# Designing a nanobody against a hemerythrin family protein

The target is a hemerythrin family protein from Rhodospirillales.

Target sequence: MKDFSLGEAGLTGYRTLDGEHHVQIDLLSAFSRVASGAQEGGDLDEIFDRLVEYTKVHFASEQMLMRLYQYPRFDEHVVDHERTIERLEDLRQALARADETQARAVAADLKEWIIAHICSADLMLGQYLVRLGVGPG

Starting nanobody, numbered sequentially: QVQLVESGGGLVQPGGSLRLSCVASGFTSRFAYMNWFRQAPGKEREFVAGVSSRNGETYYADSVKGRFTVSRDDAKNTVYLQMNSLKPEDTGVYYCKRRRGKGFRGLWGQGTQVTVSS

The two are predicted to dock like this:
Amino acid sequence: MKDFSLGEAGLTGYRTLDGEHHVQIDLLSAFSRVASGAQEGGDLDEIFDRLVEYTKVHFASEQMLMRLYQYPRFDEHVVDHERTIERLEDLRQALARADETQARAVAADLKEWIIAHICSADLMLGQYLVRLGVGPG
Amino acid sequence: QVQLVESGGGLVQPGGSLRLSCVASGFTSRFAYMNWFRQAPGKEREFVAGVSSRNGETYYADSVKGRFTVSRDDAKNTVYLQMNSLKPEDTGVYYCKRRRGKGFRGLWGQGTQVTVSS
């Protein structure tokens, strides 16, 4: 947790979400290290693909929880997920076209967006689940 | 020790065809995009076409769709750009580019000249 961490402000209090957020942030950190050149020999495109696939699985898990426990802000939360997927696709296109300027800009925006989503929308979902006292925590 | 070498450029009349090659050596990863760019005199380099080494997906600039085809021969570590229906505005130096663990920046070849003129 030294280089890139959510800190206390990023913990929802619901253990399942907090654990999944850790994995997502680890992948984002690995992407950032390879992208900056701080980690030699890494495959930027492979790490990006793993980030995309994990993010989709994580979103599906959150949406299942929201349906199971009738989360009242379900529609708003799904819009946030859609906007995250749009940013991931924008980055994929920039990478595929070797557009370095665009790739750097989209990657920075994606990082800020993911952290903000965790610290706002996911925090509200986690607090809702904790107040209900349901699930594995 | 990593190197990209383009070849196949030349002078061709409008409507003609050329096939460019980019031979890559010294690379150990097969999961990268290999891209073609071009630069006309006095202009910035612009993306032309690319291919993914992972899944073979191809990408094209709007100006070349339907006329250019990018392909890959993994056994020869070579990427090709088949250029058909060439136009004077396709004139320029064609470069191939690939990433190798150096962030978003990549390695460029030295380029090959394509001239489309009557």

All structures and changes in binding described here come from computation, not experiment.

## N35D

Problem: What happens when N35D puts an acid in the nanobody's CDR1 loop?

Solution: The candidate underperforms the starting design in silico. Binder N35 hydrogen-bonds to the backbone of target A96, whereas the mutant has no reliable placement. Aspartate cannot donate a hydrogen bond as asparagine does, which may explain the loss.

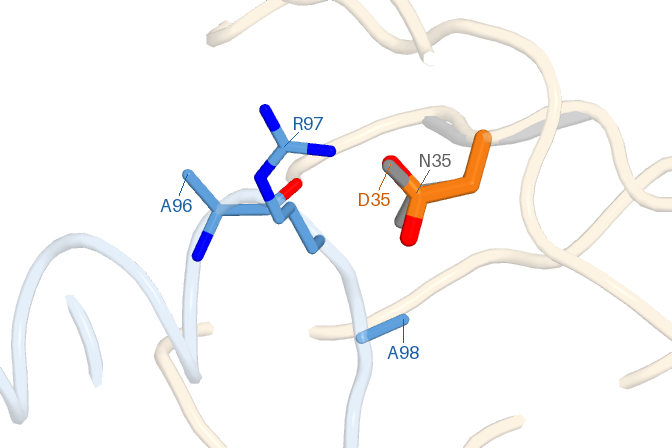
N35D overlaid on the earlier pose, with the old side chain gray, the new one orange and target A96, R97 and A98 blue. The close-ups each come from a single predicted structure, whose polar contacts are dashed; a bond that most other predictions lack is treated as absent in the text.

## F104Y

Problem: How does F104Y, which adds a hydroxyl in CDR3, affect binding?

Solution: It is expected to reduce affinity sharply. Binder F104 nestles among target F31, A35, L44, L95, E100, A103 and R104. The tyrosine version cannot be confidently positioned, perhaps because this largely hydrophobic pocket accommodates a hydroxyl poorly.

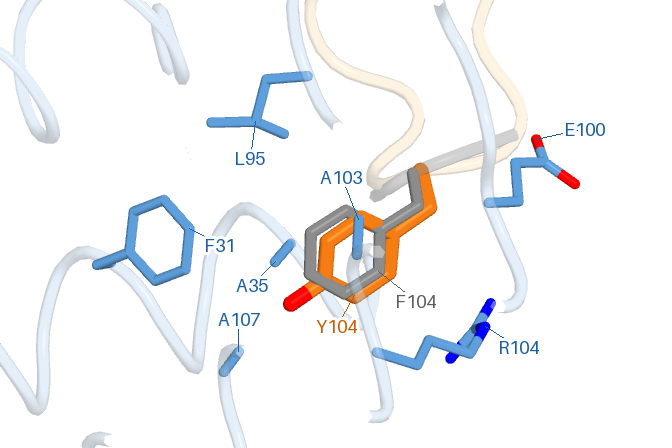
F104Y with target F31, A35, L95, E100, A103, R104 and A107.

## F104A

Problem: What if F104A trims that side chain to a methyl group?

Solution: A much weaker binder is expected, with no dependable pose. Alanine presumably leaves empty most of the pocket that the ring fills.

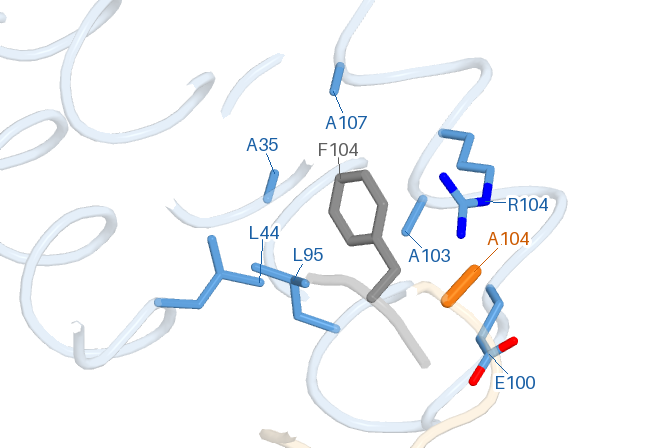
F104A overlaid on the earlier pose, with target A35, L44, L95, E100, A103, R104 and A107.

## F104L

Problem: How does the aliphatic replacement F104L fare?

Solution: It underperforms in silico, though less severely than tyrosine or alanine. Its placement is uncertain, but leucine plausibly preserves the hydrophobic character of F104 without matching its shape.

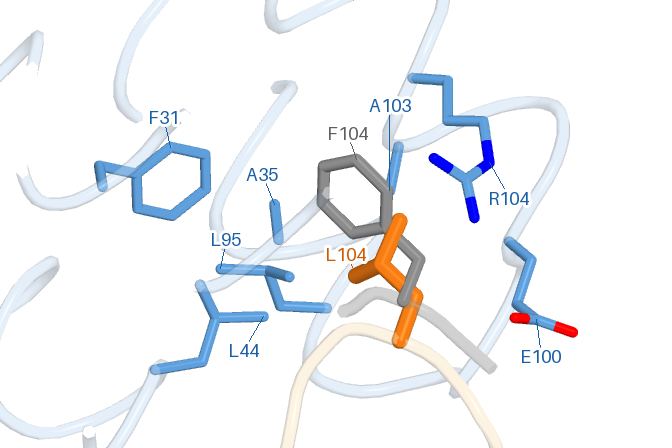
F104L with target F31, A35, L44, L95, E100, A103 and R104.

## G103L

Problem: What does G103L do by adding a side chain next door?

Solution: Predicted affinity falls steeply, so the starting sequence remains the working design. Binder G103 forms a backbone-to-backbone hydrogen bond with target V34, and the mutant yields no trustworthy complex. Leucine may crowd the loop or prevent a bend that glycine allows.

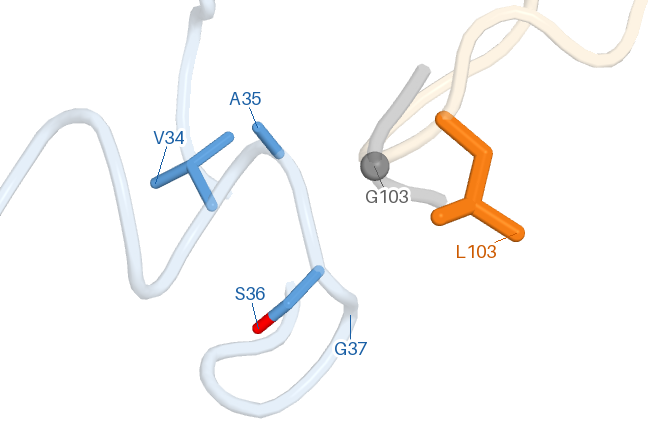
G103L with target V34, A35, S36 and G37.

## A32R

Problem: What follows when A32R brings a positive charge to CDR1?

Solution: The candidate outperforms the start in silico and becomes the working design. Binder A32 only grazes target D45, while R32 lies against it and forms a salt bridge with target D49. Reaching this acidic patch seems to outweigh the proximity of positively charged target R92.

The pose also shifts. Binder Y59 meets target Q93, and binder F104 exchanges contacts with target A35 and R104 for one with A98.

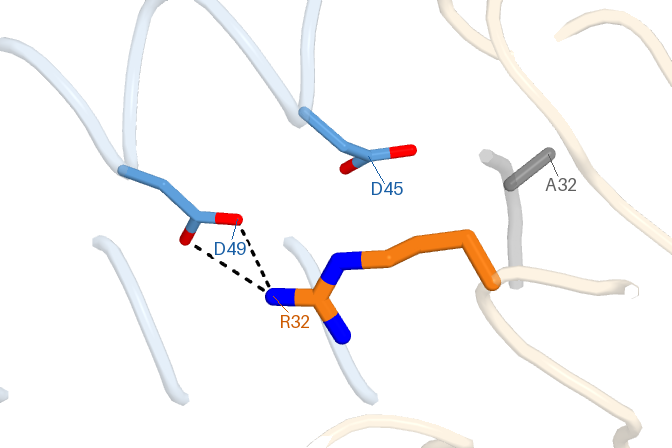
A32R with target D45 and D49.

## N55D+R100T

Problem: What comes of lowering the charge of CDR2 and CDR3 with N55D+R100T?

Solution: Predicted affinity is essentially unchanged, and the pair is not kept. Neither position holds a lasting target contact before or after. Binder Y33 and the G101 backbone gain hydrogen bonds to target D45, without evident net benefit.

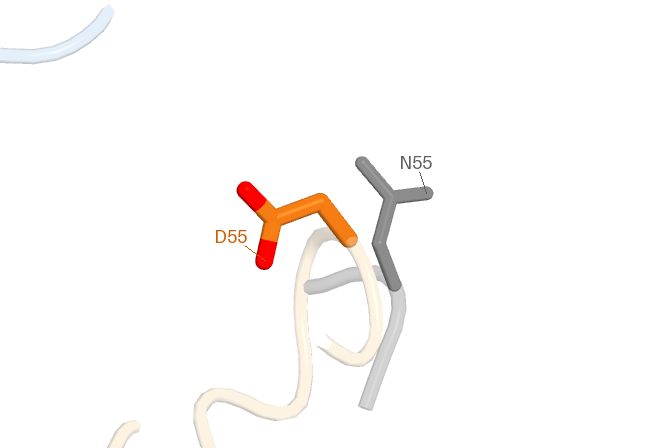
N55D, with no target residue near enough to draw.

## R32G+G101R

Problem: What if R32G+G101R removes an arginine from CDR1 and adds one to CDR3?

Solution: This candidate is expected to be a far weaker binder. G32 loses the salt bridge to target D49 and scarcely reaches D45. Binder position 101, which previously only brushes target residues 42 to 45, now hydrogen-bonds to the backbones of G42 and L44. Among other rearrangements, binder Y60 loses its hydrogen bond to target R97. The missing salt bridge probably matters, but the two mutations' effects cannot be separated.

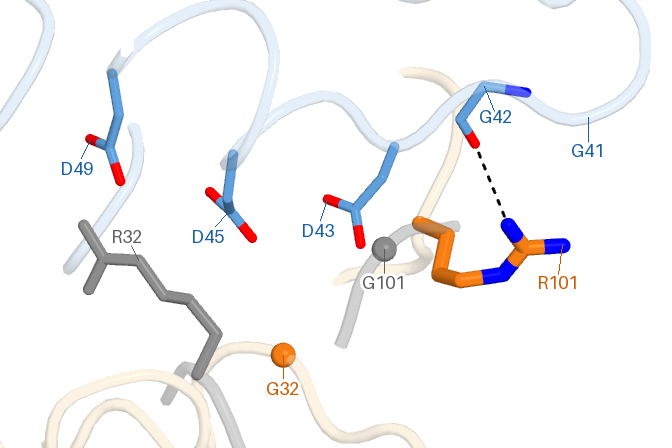
R32G+G101R with target G41, G42, D43, D45 and D49.

## R100T

Problem: What does R100T do alone?

Solution: It performs on a par with the working design in silico and is set aside. Neither arginine nor threonine here engages the target consistently. The hydrogen bonds from binder Y33 and G101 to target D45 reappear, so they do not require N55D.

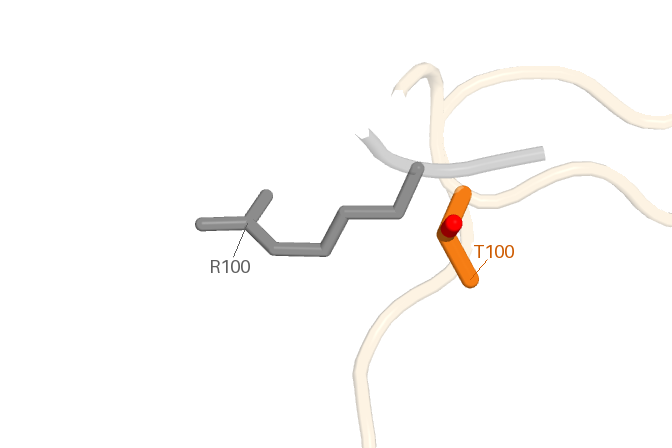
R100T, with no target residue within drawing range.

## R54Y+R99H

Problem: How does R54Y+R99H fare, replacing arginines in CDR2 and CDR3 with rings?

Solution: It underperforms badly in silico. In the working design, binder R54 forms a salt bridge with target D49. Binder R99 forms another with target D45, hydrogen-bonds to the L95 backbone and touches A98. The mutant has no convincing pose. Lost charge pairing is a likely cause, though neither mutation is tested alone.

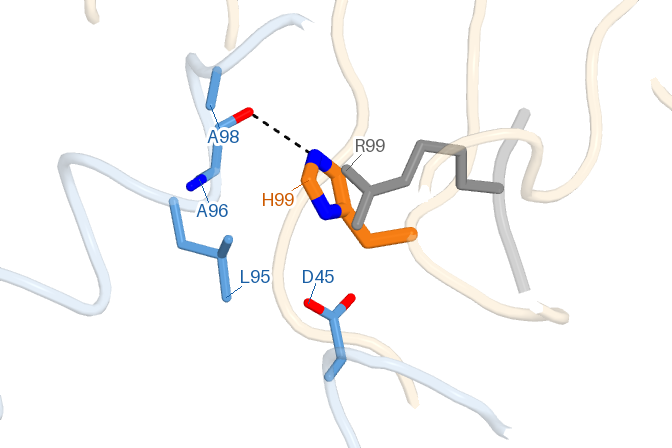
R99H with target D45, L95, A96 and A98.

## R30S

Problem: What is the effect of R30S, which puts a small polar residue in CDR1?

Solution: It is expected to enhance affinity and joins A32R in the working design. Position 30 has no stable target contact in either form, so the effect appears indirect. Binder R54 gains a salt bridge with target E53, and binder F104 regains target A35 and R104 while releasing A98. Binder Y59 parts from target Q93.

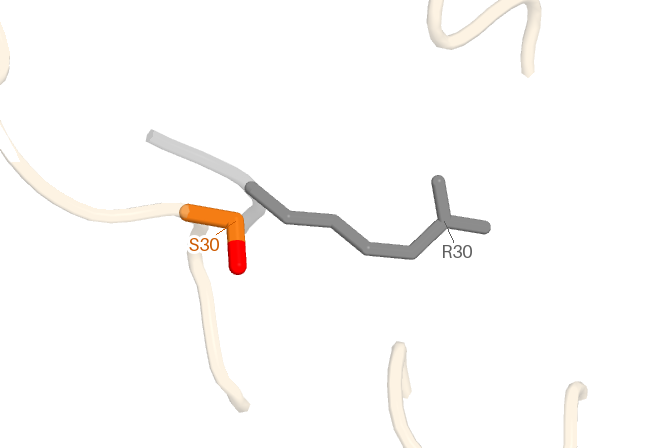
R30S, with no target residue close enough to show.

## R105D

Problem: What happens when R105D reverses a charge in CDR3?

Solution: A weaker binder is expected, and the working design stands. Neither residue at 105 keeps steady contact with the target. Elsewhere, binder R54 loses target E53, binder F104 loses target R104, and binder K65 approaches the like charge of target R97. These changes may outweigh new contacts made by binder Y33 and Y59.

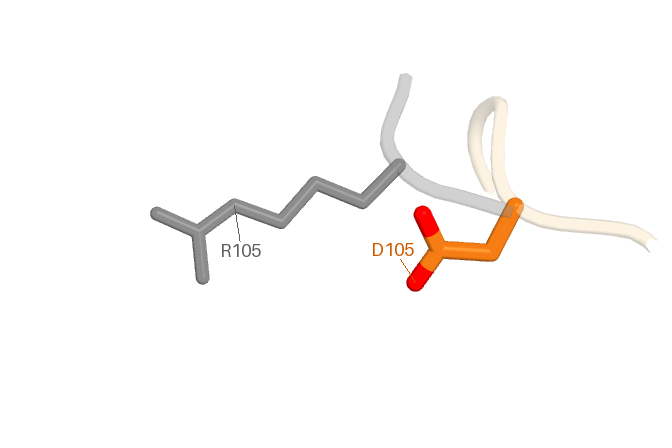
R105D, with no target residue near enough to draw.

## S29L+M34L

Problem: How does CDR1 respond to two leucines, S29L+M34L?

Solution: The pair is expected to reduce affinity greatly. Neither original residue has a persistent target contact, and the mutant cannot be placed reliably, so contacts do not explain the result.

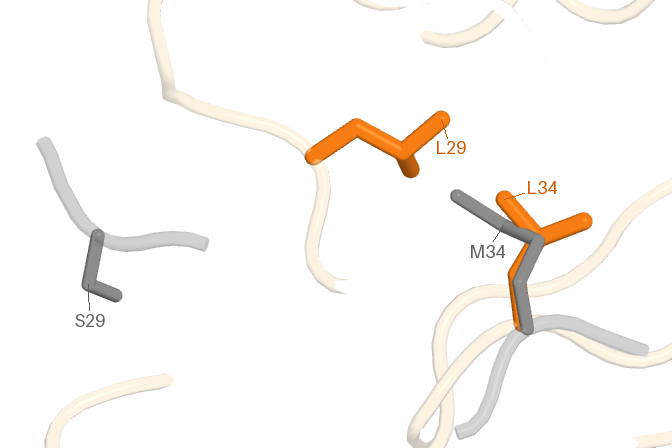
S29L+M34L overlaid on the earlier pose, with no target residue within drawing range.

## S29L

Problem: What does S29L do without M34L?

Solution: It also underperforms by a wide margin in silico, again without a dependable pose. S29L is thus sufficient for a large predicted loss, possibly by disturbing the shape of CDR1. The effect of M34L remains unknown.

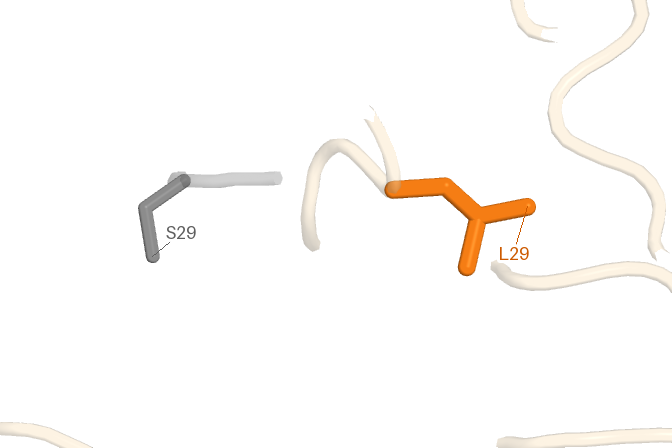
S29L overlaid on the earlier pose, with no target residue close enough to show.

## R100T+R105D

Problem: What results from combining R100T+R105D in CDR3?

Solution: The candidate outperforms the working design in silico, and both mutations are kept. Neither position contacts the target steadily before or after. However, binder Y59 gains a hydrogen bond to the backbone of target A96, binder K102 settles against target G41, and binder G103 forms a backbone hydrogen bond with target G42.

R105D alone is unfavorable, and R100T alone is neutral in the design preceding R30S. The benefit therefore seems to depend on context, perhaps through a repositioned CDR3.

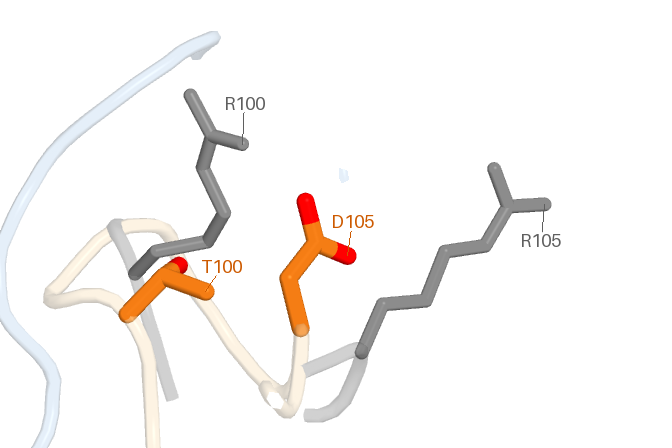
R100T+R105D, with no target residue near enough to draw.

## R30S+A32R+R100T+R105D

The best design overall carries these four mutations and is expected to be a far stronger binder than the start, with a confidently modelled interface.

Final sequence: QVQLVESGGGLVQPGGSLRLSCVASGFTSSFRYMNWFRQAPGKEREFVAGVSSRNGETYYADSVKGRFTVSRDDAKNTVYLQMNSLKPEDTGVYYCKRRTGKGFDGLWGQGTQVTVSS

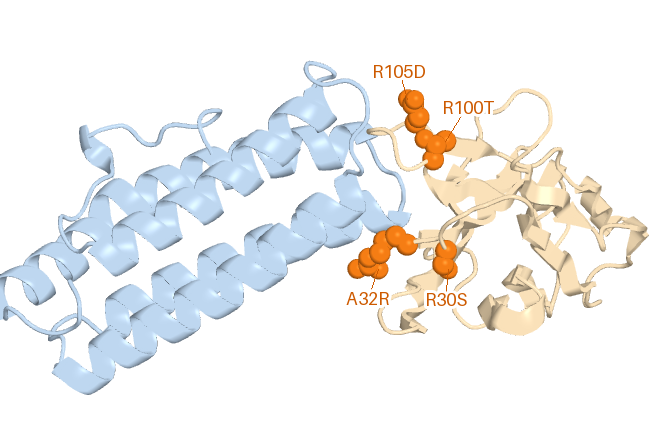
The final complex, with the target pale blue, the binder pale orange and the side chains of R30S+A32R+R100T+R105D as orange spheres.

The predictions favor a binder that meets the target's acidic patch with arginines: R32 pairs with target D49, R54 with D49 and E53, and R99 with D45. They also favor phenylalanine at binder position 104, in the hydrophobic pocket around target A35, L44, L95 and A103. The binder's aromatic Y33, F37, F47 and Y59 cover target residues 95 to 98, while its N35 side chain and the backbones of G101 and G103 hydrogen-bond to the target's main chain.

Away from direct contact, the predictions favor shedding certain arginines, through R30S and through R100T+R105D as a pair. They argue against an acid at binder position 35, leucine at 29 or 103, and tyrosine, alanine or leucine at 104. They likewise disfavor R105D alone and the paired mutations that remove arginines facing the acidic patch.